# Minibinder design against homoarginine-6-hydroxylase

The site on Arabidopsis thaliana homoarginine-6-hydroxylase 2-ODD-C23.2 posed a problem of mixed chemistry. It consisted largely of loops in which acidic, basic and aromatic residues lay close together, so a binder had to cover nonpolar surface while accommodating charges of both signs.

Target sequence: MVIYHRKVVFTYVRAKRFYHFLNIEMVTDFKSLLPVIDISPLLAKCDDFDMAEDAGVVEVVGKLDRACRDVGFFYVIGHGISDDLINKVKEMTHQFFELPYEEKLKIKITPTAGYRGYQRIGVNFTSGKQDMHEAIDCYREFKQGKHGDIGKVLEGPNQWPGNPQEYKDLMEKYIKLCTDLSRNILRGISLALGGSPYEFEGKMLRDPFWVMRIIGYPGVNQENVIGCGAHTDYGLLTLINQDDDKTALQVKNVDGDWIPAIPIPGSFICNIGDMLTILSNGVYQSTLHKVINNSPKYRVCVAFFYETNFEAEVEPLDIFKEKHPRKETSQVAKRVVYGQHLINKVLTTFANLVENS

Starting minibinder, 114 residues: DERVKRLIEMAEYLLKEAEELIKNGDLEEAIKAAEWLLLEVKYLIFLARMLMEQGDLEAARRLLQLATELINLAQEIVDLALKLNPDSEEAKRLLEEVKKLIDRLEQLLEEIKN

Backbone model:
Amino acid sequence: MVIYHRKVVFTYVRAKRFYHFLNIEMVTDFKSLLPVIDISPLLAKCDDFDMAEDAGVVEVVGKLDRACRDVGFFYVIGHGISDDLINKVKEMTHQFFELPYEEKLKIKITPTAGYRGYQRIGVNFTSGKQDMHEAIDCYREFKQGKHGDIGKVLEGPNQWPGNPQEYKDLMEKYIKLCTDLSRNILRGISLALGGSPYEFEGKMLRDPFWVMRIIGYPGVNQENVIGCGAHTDYGLLTLINQDDDKTALQVKNVDGDWIPAIPIPGSFICNIGDMLTILSNGVYQSTLHKVINNSPKYRVCVAFFYETNFEAEVEPLDIFKEKHPRKETSQVAKRVVYGQHLINKVLTTFANLVENS
Amino acid sequence: DERVKRLIEMAEYLLKEAEELIKNGDLEEAIKAAEWLLLEVKYLIFLARMLMEQGDLEAARRLLQLATELINLAQEIVDLALKLNPDSEEAKRLLEEVKKLIDRLEQLLEEIKN
Repeated sequence: MVIYHRKVVFTYVRAKRFYHFLNIEMVTDFKSLLPVIDISPLLAKCDDFDMAEDAGVVEVVGKLDRACRDVGFFYVIGHGISDDLINKVKEMTHQFFELPYEEKLKIKITPTAGYRGYQRIGVNFTSGKQDMHEAIDCYREFKQGKHGDIGKVLEGPNQWPGNPQEYKDLMEKYIKLCTDLSRNILRGISLALGGSPYEFEGKMLRDPFWVMRIIGYPGVNQENVIGCGAHTDYGLLTLINQDDDKTALQVKNVDGDWIPAIPIPGSFICNIGDMLTILSNGVYQSTLHKVINNSPKYRVCVAFFYETNFEAEVEPLDIFKEKHPRKETSQVAKRVVYGQHLINKVLTTFANLVENS
Repeated sequence: DERVKRLIEMAEYLLKEAEELIKNGDLEEAIKAAEWLLLEVKYLIFLARMLMEQGDLEAARRLLQLATELINLAQEIVDLALKLNPDSEEAKRLLEEVKKLIDRLEQLLEEIKN
């Protein structure tokens, strides 16, 4: 089954590119598709001293640059994370969300749990409209006192489901792999911006915070149910692992049109966030996206958010200010303190959750 | 050249922090500091190569000398970690990385002499 799915995806991508090559009149149809990037040449060399000069890396870097300048979303294949692990993450998440509410509420989000845990269907709002999803919120764990008074509200362990029994171990392995994958993609993005591979691993970026939202979208028998309202992501990079059989994610392209992010089995969907926009001196823009549900089937999405260090004071990097100077009409880049923003967002979200319960 | 100055300042900071962590016996944090030292070494080598291509061999040599100091400290941390826990997979990985970086650094220093 895994080999069959990868072969089908590979054949589909080749057929689309072949059609594009032979039929120039189909160019506008290809504007409706997100790029598919095989990053295996990047991963093969990302720990090598001379990776910047490798021909395979140069090719991947060019594709990353184009994708990040255009739509800011792309599929990642050749990422080295097994299909078995990717599918188990979704399968065990399905199993948890299928439990009775009373069982899910055992790990409900509370202040004493560090604002980590389960949120029931219908308590989240985006831009004043109800989001029809349930979720588990998880954050990087850190030592008591590490992030001062600001970080105190997030201290403590994540609340992992006890059913399925293996959930915690699976997810902690998955988080490690997503963290490593995101770092390696960011090395490619750093090269794409004209820096060294390590520009996103400096003092304020090399010990990244992470956020994970494990999201369940109940099936609907109506059209255009808002699963998650339009937004941009706050951090550097997002990896999305979603169910294969329904399209619900929509991405706003540079022309202002909403295009579907059709699932590709075995891939991650990857997008850039607001902190990357700031760090790149505005060269790469974070992208509005939303989830619109039209399916009677339950759909799972596990979103991993690779962020800055908690204490990071985020401003454009000097090398990117030099290589990509801002135009006089551009908005002045602001210095942003990541941890303060995150805590404000966590507290506001929880206050709204309590108010709507 | 302000980037080179900031990198030198960062490397000096990392040296002091790692020495303090070792003195305090916080082995897990010391291993993390070693990982960050090796990352800084990679960045210093990247910049040194850029300076060599531009013909600024004196600046390149200074960056490679600083990288040598960071590698030596990282190796001390990794050697201590393996002495205390021979089965540490993180320390084993860092030891292999140290060996590769030492070989690369020696190669680049020989290229500057020629």

All structures were modelled, and every effect on binding is a prediction drawn from them, not a measurement. Each step made changes to the baseline, the best binder up to that point, and was judged against it.

## The face of helix 2

Step 1 made R3I+W36Q, and the predicted interaction with the target suffered badly. Binder R3 had rested against target I319, and binder W36 against target R206 and D207. The variant could not be placed reliably on the target. Losing the broad indole surface was a plausible cause, though the change at R3 may also have mattered.

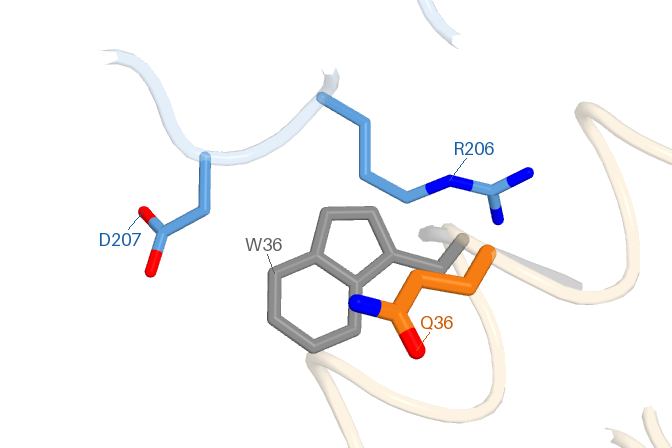
W36Q beside target R206 and D207, with the old side chain gray, the new one orange and target residues blue, as in every close-up. Only one of the repeated predictions is pictured each time, with dashes for its possible hydrogen bonds; the text counts only contacts that most of the models share.

In step 2, Y43L+R49T lost heavily to the baseline on predicted affinity. Binder Y43 had lain across target S196, Y198 and E199, hydrogen bonding to the last, while binder R49 formed a salt bridge with target E53. Leucine lacks the hydroxyl and threonine lacks the charge, which may explain why no dependable complex emerged.

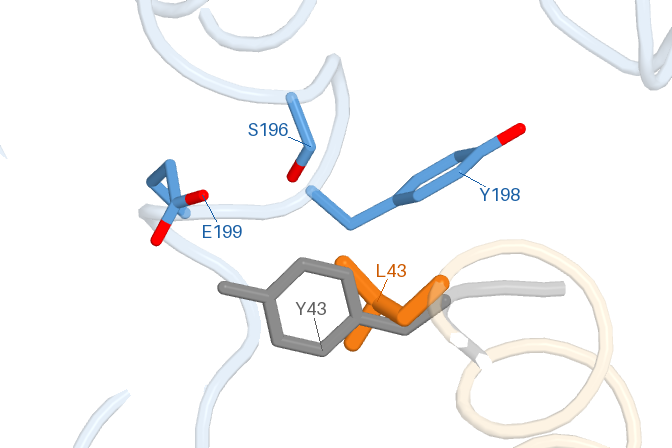
Y43L with target S196, Y198 and E199.

## Helix 1 and target K203 and R206

Step 3 tried M10Y+Y13L, and the prediction came out better. Binder Y10 kept the methionine's contact with target K203 and also reached target R206, packing and hydrogen bonding there. Binder L13 grazed K203, whereas Y13 had made no lasting contact, and binder E17 gained a salt bridge to R206. Fuller engagement of that arginine probably helped, and the variant became the baseline.

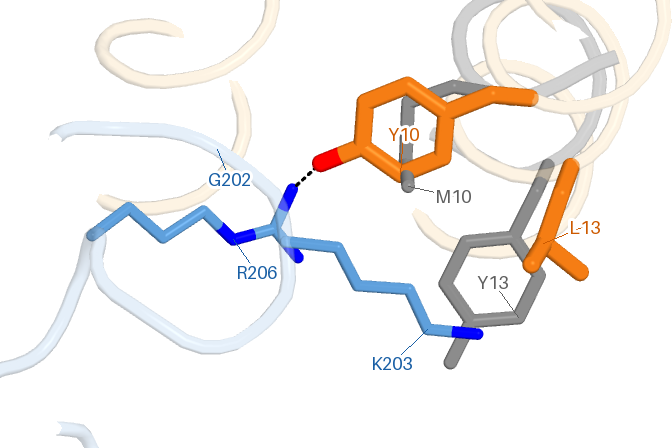
M10Y+Y13L with target G202, K203 and R206.

The step 4 variant, Y10L+L13D+E17W, was expected to associate slightly less readily than the baseline. Binder L10 held on to target K203 but not R206, and D13, like the leucine before it, only brushed K203. Binder W17 found no steady partner. Binder E40 took over the salt bridge to target R206, which may have softened the loss.

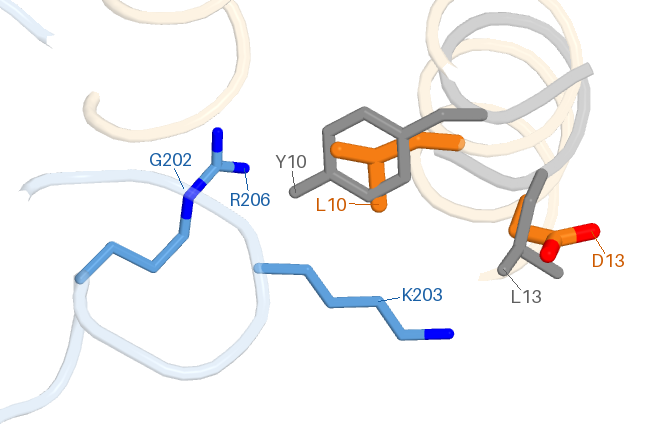
Y10L+L13D with target G202, K203 and R206.

With Y10L+L13E in step 5, the modelled interaction suffered. Binder E13, one carbon longer than aspartate, formed a salt bridge to target K203. However, binder L10 touched only K203, and target R206 lost both the tyrosine and its pairing with binder E17. The new bridge apparently could not make up for this.

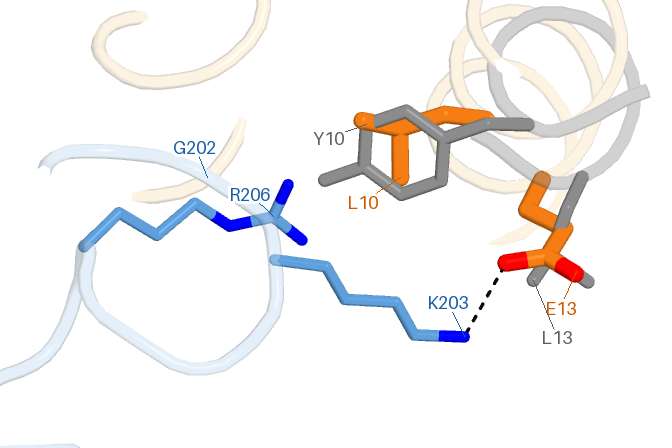
Y10L+L13E with target G202, K203 and R206.

In step 6, L13E+L47Y won by a wide margin on predicted affinity and was carried forward. Binder E13 again turned a glancing contact with target K203 into a salt bridge, this time with Y10 retained. Neither leucine nor tyrosine at binder position 47 made steady contact. The charge pair offered the visible explanation, but the step did not separate the two changes.

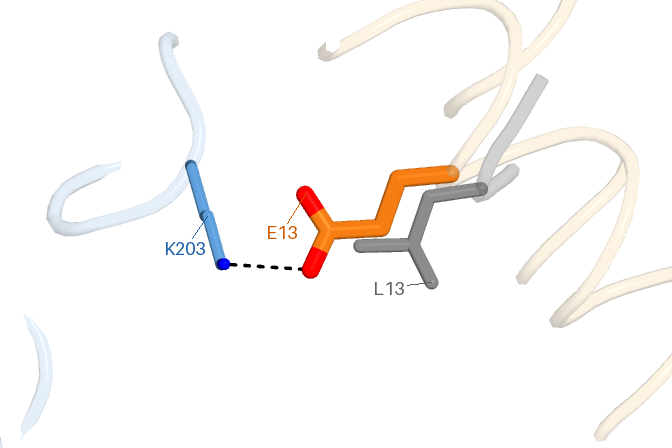
L13E beside target K203.

For step 7, R3A+Y10A, the computed result was worse. Binder R3 had packed against target I319 and paired with target E322, while binder Y10 had touched target K203 and hydrogen bonded to R206. Neither alanine reached the target, and a new contact between binder F46 and target G195 seemed not to compensate.

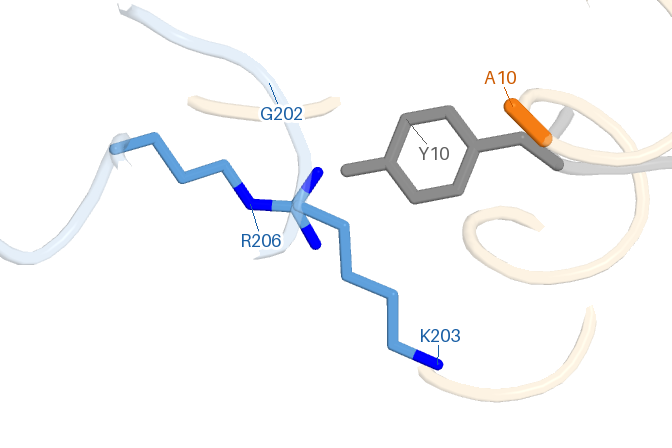
Y10A with target G202, K203 and R206.

## The target loop from S196 to R206

Step 8 introduced R3Y+L39K+F46L, and the variant was predicted to associate far less readily than the baseline. Binder L39 had sat against target Y198 and E201, binder F46 against target S196 and P197, and binder R3 against target I319 and E322. No trustworthy bound arrangement remained. Putting a charge where leucine had packed could be costly, but any of the changes might have contributed.

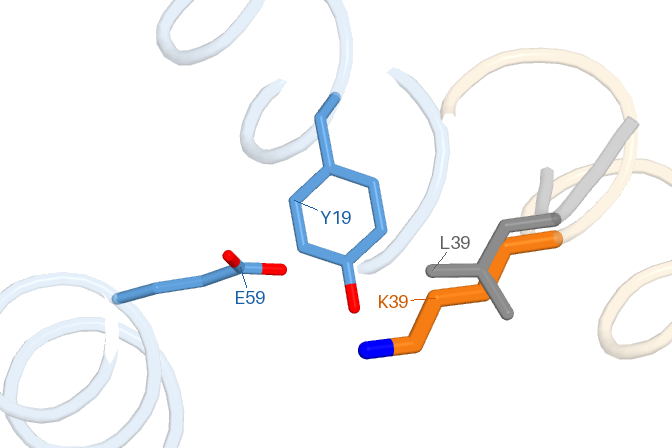
L39K with target Y19 and E59, the old binder being superimposed on the new pose.

In step 9, Y10E+E17D+Y47A greatly weakened the predicted interaction. Binder E10 lost the tyrosine's contacts with target K203 and R206, and binder D17 no longer paired with R206, perhaps because aspartate was too short. Binder position 47 still made no steady contact, while binder Y43 lost its packing against target S196 and E199.

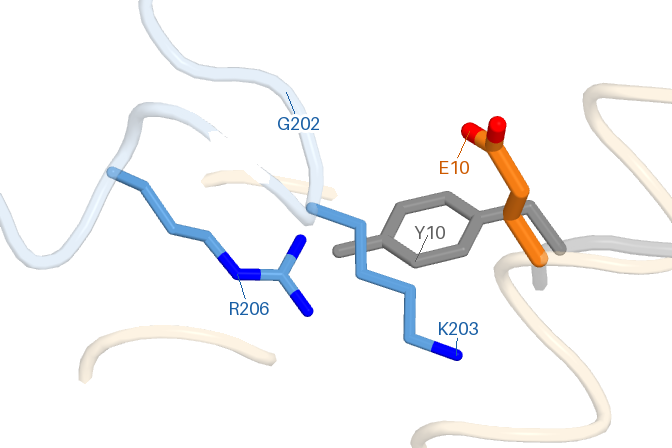
Y10E with target G202, K203 and R206.

Step 10, Y10A+A30L+Y47E, won narrowly on computed affinity and became the baseline. Binder A10 gave up target K203 and R206, position 30 remained out of contact, and binder E47 sat near the like charge of target E199. Elsewhere, binder D26 gained a salt bridge to target K143, while binder R3 lost its bridge to target E322. These mostly unfavorable shifts did not explain the gain.

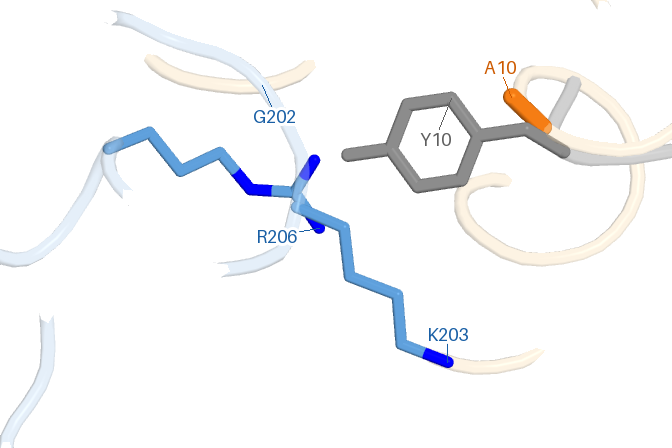
Y10A beside target G202, K203 and R206.

## The patch around target F49

Step 11 made A10M+I45F, and predicted binding was about the same, so the baseline stood. Neither original side chain had steadily touched the target. Binder M10 now skimmed target K203, and binder F45, R49 and L108 packed against target F49. Against that, binder R6 and E29 lost their salt bridges to target E322 and K143 respectively, and binder W36 lost its hydrogen bond to the backbone of target R206. The gains and losses may have cancelled.

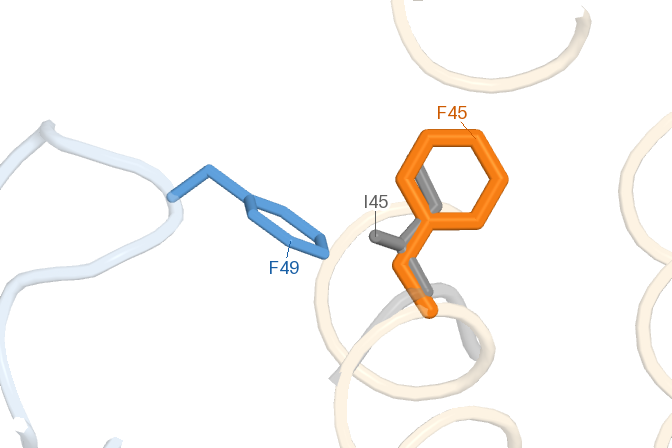
I45F beside target F49.

## Binder positions 10, 30 and 47

The step 12 variant, A10W+L30A+E47L, was expected to associate much less readily than the baseline. Binder W10 gained contact with target K203, L47 removed the like charge near target E199, and position 30 stayed clear of the target. Yet binder R6 lost its contacts with target D318 and E322, and binder E17 its bridge to target R206. Those losses may have outweighed the local gains.

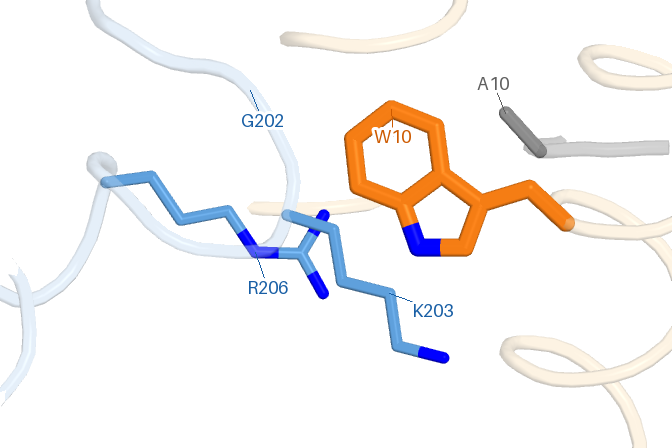
A10W with target G202, K203 and R206.

With A10L+E47L in step 13, the modelled interaction again suffered severely. Binder L10 packed against target K203, L47 had no steady partner, and binder R6 and E17 lost the same contacts as in step 12. Since L30 was retained, changes at positions 10 and 47 were enough for a large drop.

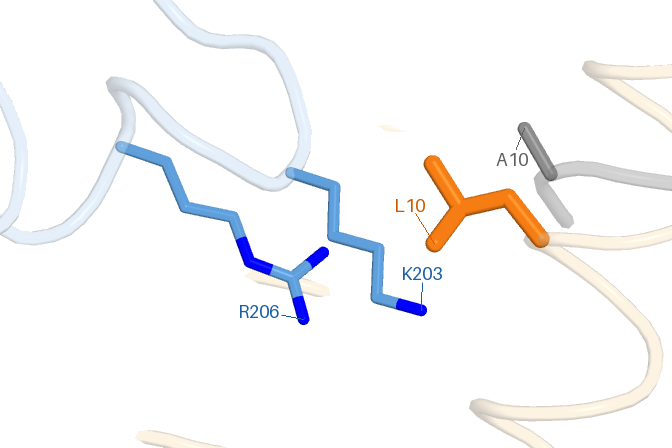
A10L with target K203 and R206.

In step 14, A10R+L30A+E47A lost by a large margin on predicted affinity. None of the new side chains made lasting contact, and the like charge near target E199 was gone. Binder D26 lost its bridge to target K143, and binder W36 its hydrogen bond to the backbone of target R206. Every variant that replaced E47 fared far worse, suggesting a role that its contacts did not reveal, but each also changed position 10.

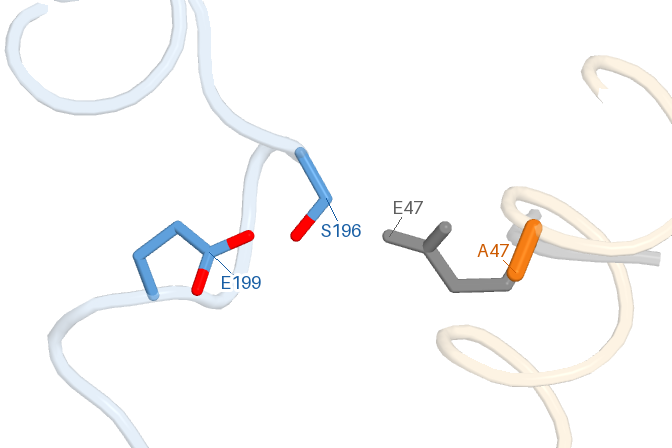
E47A with target S196 and E199.

## The whole interface

The best design came from step 10. It differed from the start by M10A+Y13E+A30L+L47E and was predicted to bind far better, with a confidently modelled interface.

Final sequence: DERVKRLIEAAEELLKEAEELIKNGDLEELIKAAEWLLLEVKYLIFEARMLMEQGDLEAARRLLQLATELINLAQEIVDLALKLNPDSEEAKRLLEEVKKLIDRLEQLLEEIKN

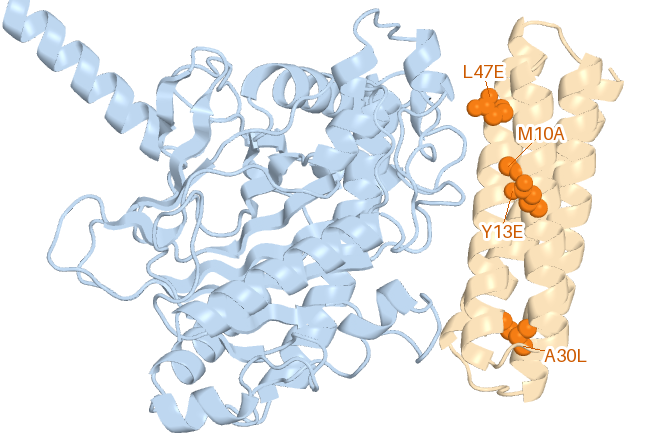
The final complex, with the target pale blue, the binder pale orange and side chains that differ from the start as orange spheres.

The predictions favored an aromatic and nonpolar face on binder helix 2: W36 against target R206 and D207, and L39, Y43 and F46 along the target stretch from S196 to E201. Around it they favored complementary charges. Binder glutamates at 13 and 17 reached target K203 and R206, where aspartates formed no salt bridge, and binder D26 and E29 met target K143. Binder R6, R49 and R104 faced target acids, while binder R3 packed against target I319.

The predictions disfavored variants that stripped the helix 2 aromatics, put lysine at binder position 39 or replaced binder E47, although all such changes came in combination. Alanine sufficed at binder position 10 in the final setting, and extra packing there brought no predicted benefit when salt bridges elsewhere were lost.